A protein surface rich in charged side chains poses a particular problem for a binder, because groups that are well solvated by water must be offered something comparable when they are covered. The site considered here, on a UspA domain-containing protein from Bacteria candidate phyla, was of this kind. It consisted mainly of a helix bearing acidic and basic residues and the loop that followed it, with few nonpolar side chains among them.

The target had the sequence: MFQKILIANDGSDCAFKALRAAVKLARRSGAELHQLSVEEHLPHYAATVGEVIEKQLEDQRYFEKVAEESKQIAADESVRLTCHILPGHEVETVVRFAEENHFDLLVIGHKGHSKIWPFHMGSTASKIADHVKCSLLIVQ

The starting binder was a nanobody with the sequence: QVQLVESGGGLVRTGGSLRLSCAASGSSIGDLAVKWYRQAPGLQREWIATIFSDGSTNYASSVEGRFTGSRENEETVYLYLNNLEPEDTAVYYCEVKDPDLYKSYWGQGTQVTVSS

The predicted pose of the binder on its target:
Amino acid sequence: MFQKILIANDGSDCAFKALRAAVKLARRSGAELHQLSVEEHLPHYAATVGEVIEKQLEDQRYFEKVAEESKQIAADESVRLTCHILPGHEVETVVRFAEENHFDLLVIGHKGHSKIWPFHMGSTASKIADHVKCSLLIVQ
Amino acid sequence: QVQLVESGGGLVRTGGSLRLSCAASGSSIGDLAVKWYRQAPGLQREWIATIFSDGSTNYASSVEGRFTGSRENEETVYLYLNNLEPEDTAVYYCEVKDPDLYKSYWGQGTQVTVSS
Repeated sequence: MFQKILIANDGSDCAFKALRAAVKLARRSGAELHQLSVEEHLPHYAATVGEVIEKQLEDQRYFEKVAEESKQIAADESVRLTCHILPGHEVETVVRFAEENHFDLLVIGHKGHSKIWPFHMGSTASKIADHVKCSLLIVQ
Repeated sequence: QVQLVESGGGLVRTGGSLRLSCAASGSSIGDLAVKWYRQAPGLQREWIATIFSDGSTNYASSVEGRFTGSRENEETVYLYLNNLEPEDTAVYYCEVKDPDLYKSYWGQGTQVTVSS
């Protein structure tokens, strides 16, 4: 069935729910499981250089903690999880990473922490659904 | 029912090394992931490593590069602790979880003390 599964995780509750589903799928199928978190650098009206540097460090620490928690969740089901943290535009980076690394299933939550569009189904999830070329699982 | 026993702890100087073992009795743990935790005095138990049935591993960032896990056989896994620092002083525990029963089995712990 699926042999290589990617889960996109922005640290939201919805993303962790999606991770738990992806972990159970990987356990049952024996699939290789990877997680991608994207450090999105949006245009920002910064007051000081110090505030910009502090924000970047906070983002880095945030996704490191997301990866640590994700590995523990996967270990509870005896599933190895490989975590990737990459900078870039969230939709473009997820779609490109899935295609370039030959994932056959992408798993996402239906909402995330995106600050661009918090309406109904998250705008990130909708755009990923429009552009991804592998199978997509949206976890609600 | 699985019974786990940790061993290999002791007193070691900063920069030293130890090999901890987690040995099962009562049944095989060859098909189960083995997780290592540690608990320093007054702190919460901290996950530090997982050794999967195929021998692959995941580590917490606090120990990655210094600690190495390996599976010896169907009953025993090791955790090699290298470049130990006083902050590594803790009781070290192993755990296996049966995902079909959602039941965890823990050992009694083994004390590691790192002196300066």

Residues were numbered sequentially along each chain, without an antibody numbering scheme. All structures and effects on binding described here came from calculation, and none from experiment.

In the starting model, the binder's Trp47 and Asn58 lay against target Lys71, with Trp47 also reaching Gln72, and the backbone of binder Ser61 formed a hydrogen bond to target Glu68. Farther along the helix, binder Lys35 and Thr50 met target Ala75, and Lys35 formed a salt bridge with target Asp76. The target loop from Ser78 to Arg80 was covered by binder Phe52, joined at Ser78 by binder Ala33. This design served as the current lead at the outset, and each trial was made from, and compared with, the lead of that moment.

The first trial changed the binder's aspartate 98 to leucine, at a CDR3 position with no persistent contact with the target. Predicted affinity increased, and the variant became the current lead. Leu98 made no lasting contact either, but neighbouring Lys97 now rested against target Asp76 and formed a salt bridge with it. The benefit was probably indirect: removing an adjacent negative charge may have left the lysine freer to pair with the target.

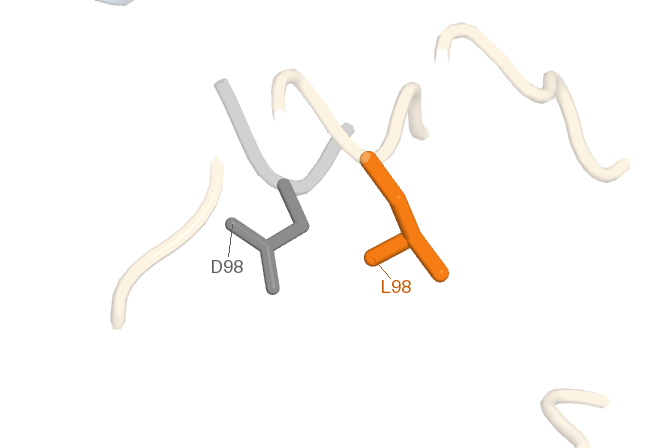
Aspartate 98 to leucine, with the old side chain in gray and the new in orange; target residues, blue in close-ups, are too distant to be drawn here. In every panel, a dashed line is a polar contact in that particular model; the discussion ignores those that don't recur across predictions.

The second trial changed phenylalanine 52 to tyrosine in CDR2, where the ring lay across target Ala75, Ser78, Val79 and Arg80. Predicted affinity decreased sharply. The variant could not be placed reliably on the target, so its contacts were unknown. Tyrosine adds only a hydroxyl, and this interface may have been unable to offset the cost of taking that group out of water.

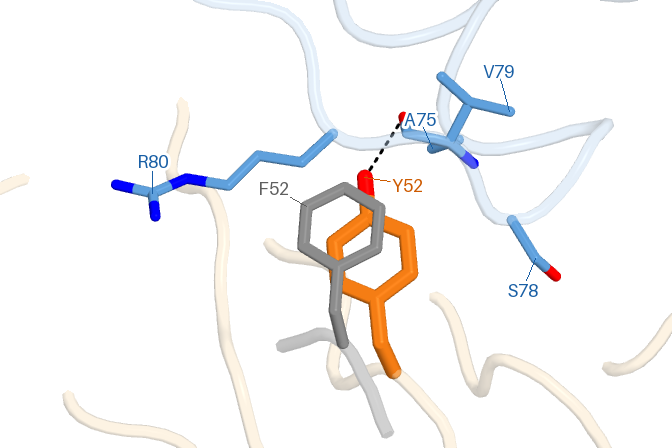
Phenylalanine 52 to tyrosine, with target Ala75, Ser78, Val79 and Arg80.

In the third trial, lysine 97 to arginine altered the CDR3 residue that paired with target Asp76. The result was a decrease in predicted affinity, and the model gave no dependable binding geometry. Since the charge was preserved, the difference may have lain in how the broad, flat guanidinium group fitted these surroundings compared with a compact amine.

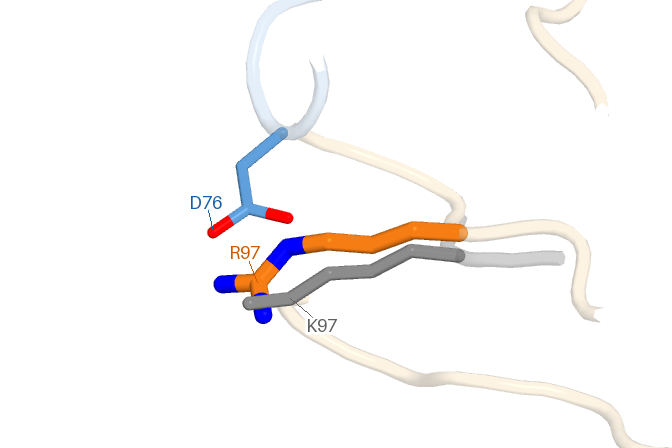
Lysine 97 to arginine, beside target Asp76.

The fourth trial changed serine 56 to aspartate, at a CDR2 position that only grazed target Arg80. A large decrease in predicted affinity followed, with no well-defined complex. Although an acid might be expected to pair with arginine, the binder already carried Asp54 close by, and a second carboxylate may have disturbed the CDR2 turn.

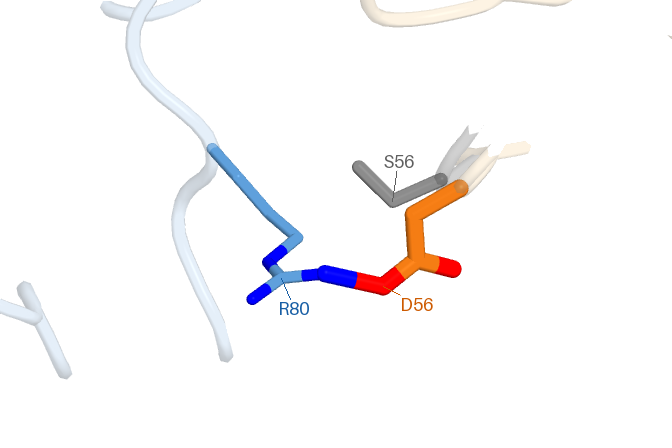
Serine 56 to aspartate, near target Arg80.

The fifth trial combined leucine 32 to lysine with phenylalanine 52 to tyrosine. Leu32, in CDR1, had no regular partner on the target, whereas Phe52 covered Ala75 and the loop beyond it. Predicted affinity decreased greatly, and the binder's position was uncertain. The tyrosine alone had already caused a large loss in the same lead, so little could be concluded about the lysine.

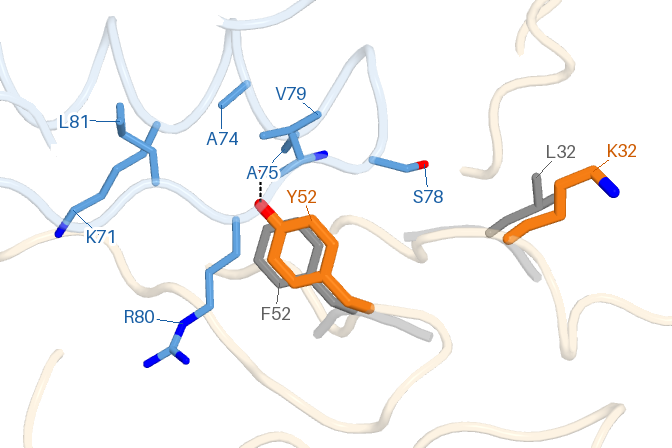
Phenylalanine 52 to tyrosine and leucine 32 to lysine, with target residues including Ala75, Ser78, Val79 and Arg80.

Asparagine 58 to isoleucine was the sixth trial. This CDR2 asparagine lay against target Lys71 and formed a hydrogen bond to the backbone of target Leu81. The change brought a steep decrease in predicted affinity and left no trustworthy model of the complex. An isoleucine side chain cannot form hydrogen bonds, so loss of the link to the target backbone was a likely cause.

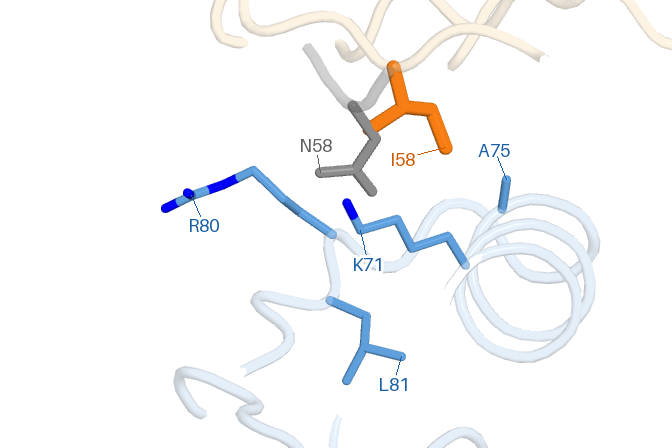
Asparagine 58 to isoleucine, among target Lys71, Ala75, Arg80 and Leu81.

The seventh trial changed phenylalanine 52 to tryptophan, enlarging the ring that spanned target Ala75 and Ser78 to Arg80. Predicted affinity decreased markedly. No clear bound arrangement emerged, but the indole may have been too bulky to sit where the helix gave way to the loop.

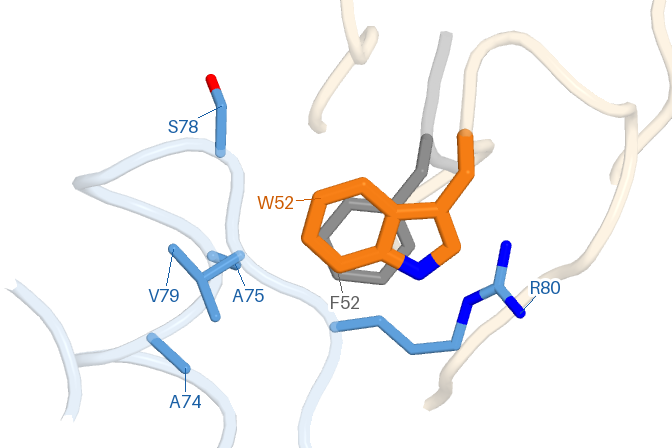
Phenylalanine 52 to tryptophan, with target Ala74, Ala75, Ser78, Val79 and Arg80.

In the eighth trial, proline 99 to tyrosine replaced a CDR3 residue in only marginal contact with target Arg27 and Asp76. There was a large decrease in predicted affinity, and the tyrosine's contacts could not be established. The proline's light contacts hardly explained so great a loss. Because proline restricts the backbone, it may have served mainly to hold CDR3 in shape.

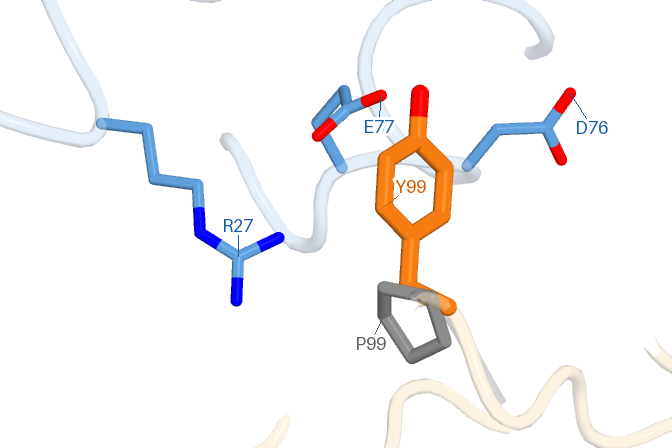
Proline 99 to tyrosine, overlaid on the earlier design's pose, with target Arg27, Asp76 and Glu77.

The ninth trial, alanine 33 to glycine, removed a CDR1 methyl group from a residue that brushed target Ala75 and Ser78. Predicted affinity decreased substantially, and the binder found no settled position. The methyl may have filled a small space at the interface, or glycine may have made this stretch of backbone too flexible.

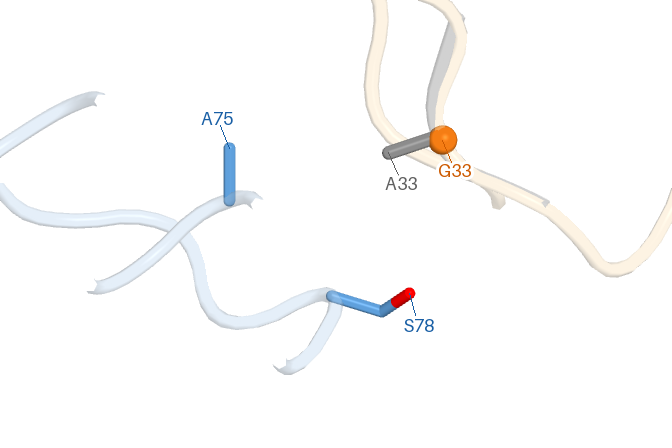
Alanine 33 to glycine, superimposed on the earlier design's pose, with target Ala75 and Ser78.

The tenth trial paired phenylalanine 52 to leucine with lysine 97 to histidine, altering both the ring over the target loop and a salt-bridge partner of target Asp76. Together they produced a large decrease in predicted affinity, without a reliable structure. Leucine offers less flat surface than phenylalanine, and histidine is shorter than lysine and mostly uncharged at neutral pH. Either change, or both, could have been responsible.

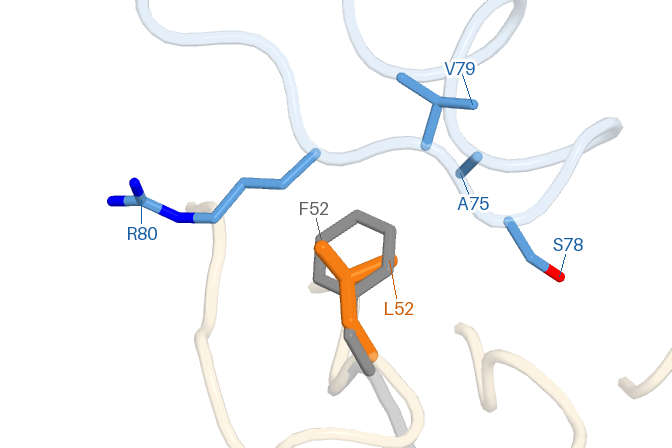
Phenylalanine 52 to leucine, placed on the earlier design's pose, with target Ala75, Ser78, Val79 and Arg80.

The eleventh trial changed asparagine 58 to glutamate, replacing the amide that touched target Lys71 and bonded to the Leu81 backbone. Predicted affinity decreased strongly, and the mode of binding was unresolved. The nearby target lysine was evidently not enough to favor an acid. Glutamate, like isoleucine, lacks a side-chain hydrogen-bond donor, which suggested that this position needed a short residue able to donate one.

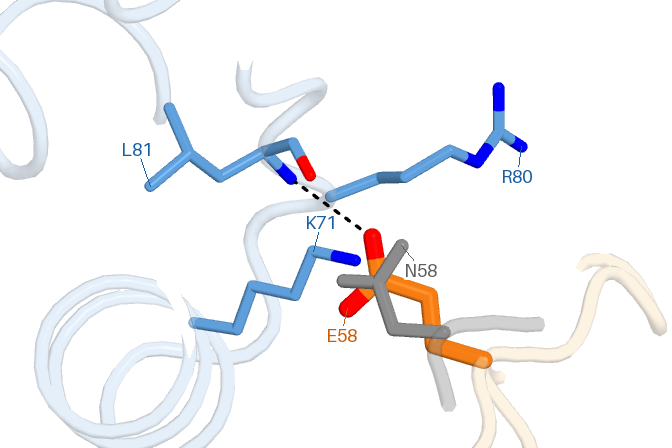
Asparagine 58 to glutamate, with target Lys71, Arg80 and Leu81.

Phenylalanine 52 to glutamate, the twelfth trial, put an acid in place of the ring that contacted target Ala75, Ser78, Val79 and Arg80. Predicted affinity decreased by a wide margin, and no convincing complex was obtained. Any attraction to Arg80 was probably outweighed by the loss of aromatic packing and the cost of partly burying a charge.

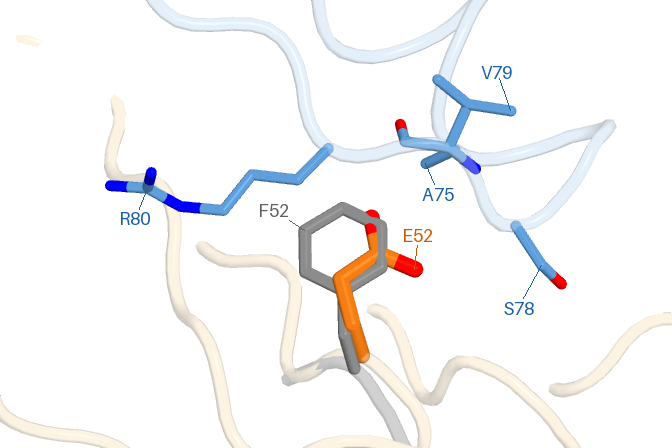
Phenylalanine 52 to glutamate, overlaid on the earlier design's pose, with target Ala75, Ser78, Val79 and Arg80.

The thirteenth trial changed threonine 50 to asparagine, at a CDR2 position resting on target Ala75. Predicted affinity increased greatly, and this design, carrying Leu98 and Asn50, became the current lead. The asparagine kept the contact with Ala75 and added a hydrogen bond to the backbone of target Lys71. Elsewhere, binder Ser56 gained a hydrogen bond to target Arg80, binder Pro99 settled against target Glu77, and binder Asp100 formed a salt bridge with target Arg27. An amide reaches farther than the threonine hydroxyl, and by tethering the helix it may have seated both CDR2 and CDR3 more favorably.

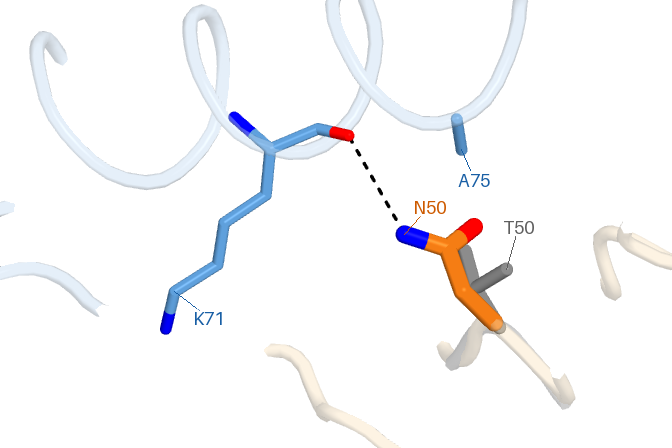
Threonine 50 to asparagine, beside target Lys71 and Ala75.

In the fourteenth trial, phenylalanine 52 to valine shortened the side chain that still covered target Ala75 and Ser78 to Arg80. The outcome was a sharp decrease in predicted affinity, with the binder's placement left in doubt. A small branched side chain presumably could not span the helix end and the loop, so hydrophobicity alone appeared insufficient here.

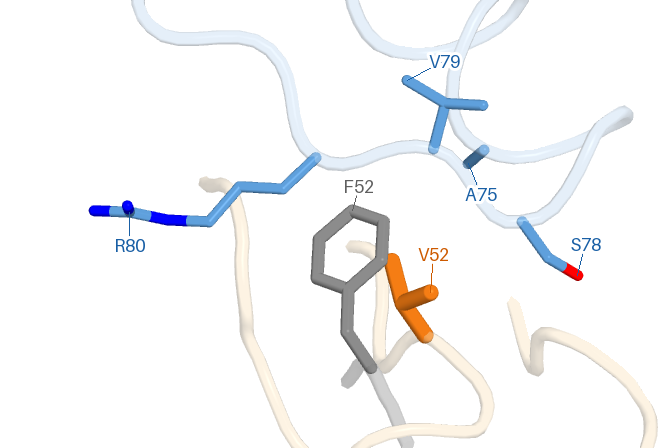
Phenylalanine 52 to valine, with target Ala75, Ser78, Val79 and Arg80.

The fifteenth trial combined serine 56 to phenylalanine with lysine 97 to arginine. The serine touched target Arg80 and formed a hydrogen bond with it, while the lysine lay against target Asp76 in a salt bridge. Predicted affinity increased, and both changes passed into the current lead. Phe56 lay against Arg80 without the hydrogen bond, and binder Asp54 gained a salt bridge to that same target residue. Arg97 remained in contact with Asp76 but did not retain the salt bridge. Aromatic rings pack well against arginine, so Phe56 may have helped to position Arg80 for Asp54. Neither change could be credited separately, however: Phe56 was never tried alone, and Arg97 had been unfavorable alone in a lead that lacked Asn50.

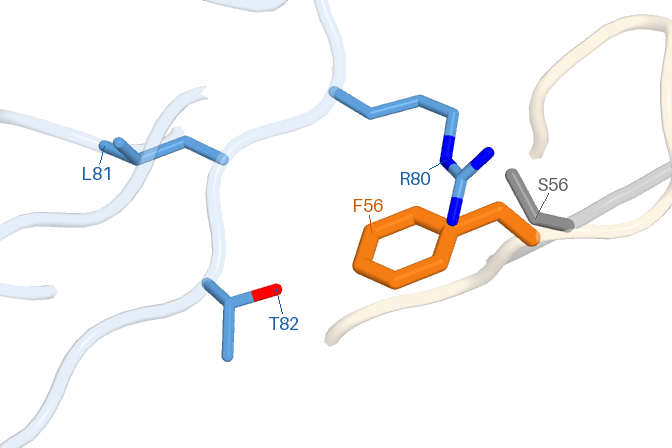
Serine 56 to phenylalanine, with target Arg80, Leu81 and Thr82.

The sixteenth trial changed arginine 97 to glutamine, neutralizing the residue that rested on target Asp76. Predicted affinity decreased steeply, and no new contacts could be assigned with confidence. Even without a salt bridge, a positive charge here probably helped, perhaps by offsetting repulsion between target Asp76 and the binder's nearby Glu95.

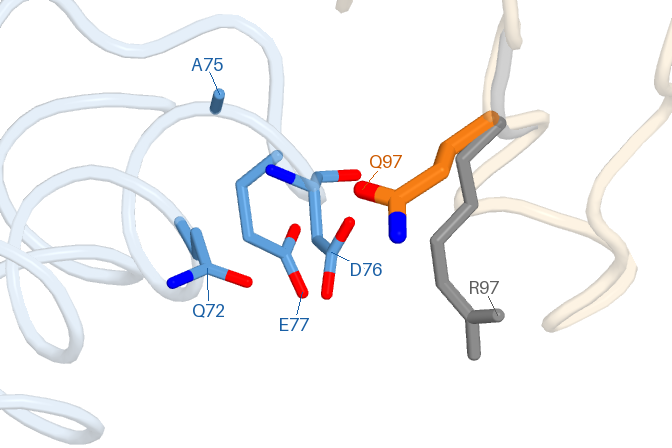
Arginine 97 to glutamine, superimposed on the earlier design's pose, with target Gln72, Ala75, Asp76 and Glu77.

The seventeenth trial applied phenylalanine 52 to tyrosine to the current lead, in which the ring still met target Ala75, Ser78, Val79 and Arg80. Predicted affinity was essentially unchanged, and the lead kept its phenylalanine. Tyr52 preserved those contacts and added a hydrogen bond to the backbone of Val79, which may have just repaid the cost of desolvating the hydroxyl. The same change had been very damaging in the second trial, so the intervening changes had apparently produced an interface better able to accommodate it.

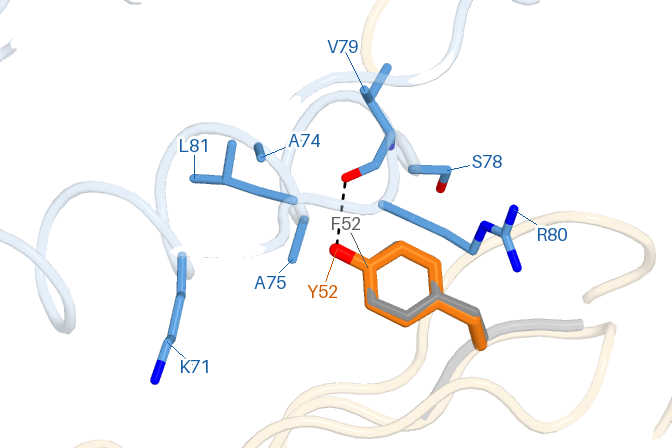
Phenylalanine 52 to tyrosine, with target Lys71, Ala74, Ala75 and Ser78 to Leu81.

The best design overall was therefore that of the fifteenth trial, which carried threonine 50 to asparagine, serine 56 to phenylalanine, lysine 97 to arginine and aspartate 98 to leucine. Its predicted affinity was far higher than that of the starting nanobody, and its interface was modelled with confidence.

Its sequence was: QVQLVESGGGLVRTGGSLRLSCAASGSSIGDLAVKWYRQAPGLQREWIANIFSDGFTNYASSVEGRFTGSRENEETVYLYLNNLEPEDTAVYYCEVRLPDLYKSYWGQGTQVTVSS

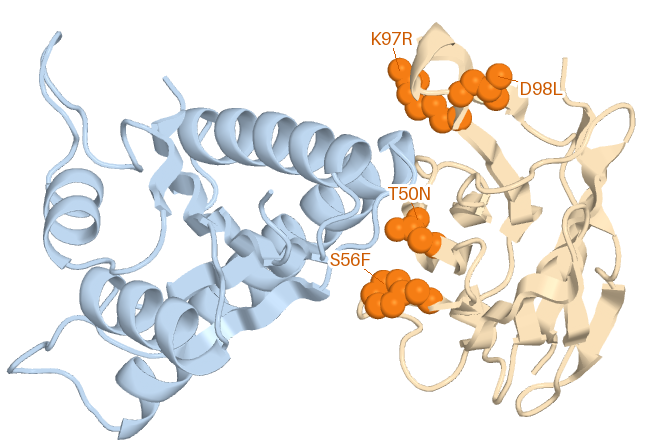
The whole final complex, with the target in pale blue, the binder in pale orange and the side chains that differ from the start as orange spheres.

Taken together, the predictions favored a binder that combined aromatic packing with hydrogen bonds to the target's backbone. At binder position 52 they favored a single six-membered ring over target Ala75 and the Ser78 to Arg80 loop, with phenylalanine suitable throughout and tyrosine tolerated only in the final background. Asparagine was preferred at binder positions 50 and 58, where its amide reached the backbone of target Lys71 and Leu81, respectively. Near target Asp76, the predictions favored a positive side chain at binder position 97 and leucine over aspartate at 98. Phenylalanine at 56, against target Arg80, was favorable in company with Arg97. Binder Trp47 and Ser61 on the helix, and salt bridges from binder Lys35, Asp54 and Asp100 to target Asp76, Arg80 and Arg27, also supported the modelled interface, although these positions were never varied.

The predictions disfavored tryptophan, valine or glutamate at binder position 52, loss of the amide at 58, loss of the charge at 97, and acids at 56 or 58 despite the basic target residues nearby. They also favored keeping Ala33 and Pro99, whose light contacts at the time they were changed understated their apparent importance.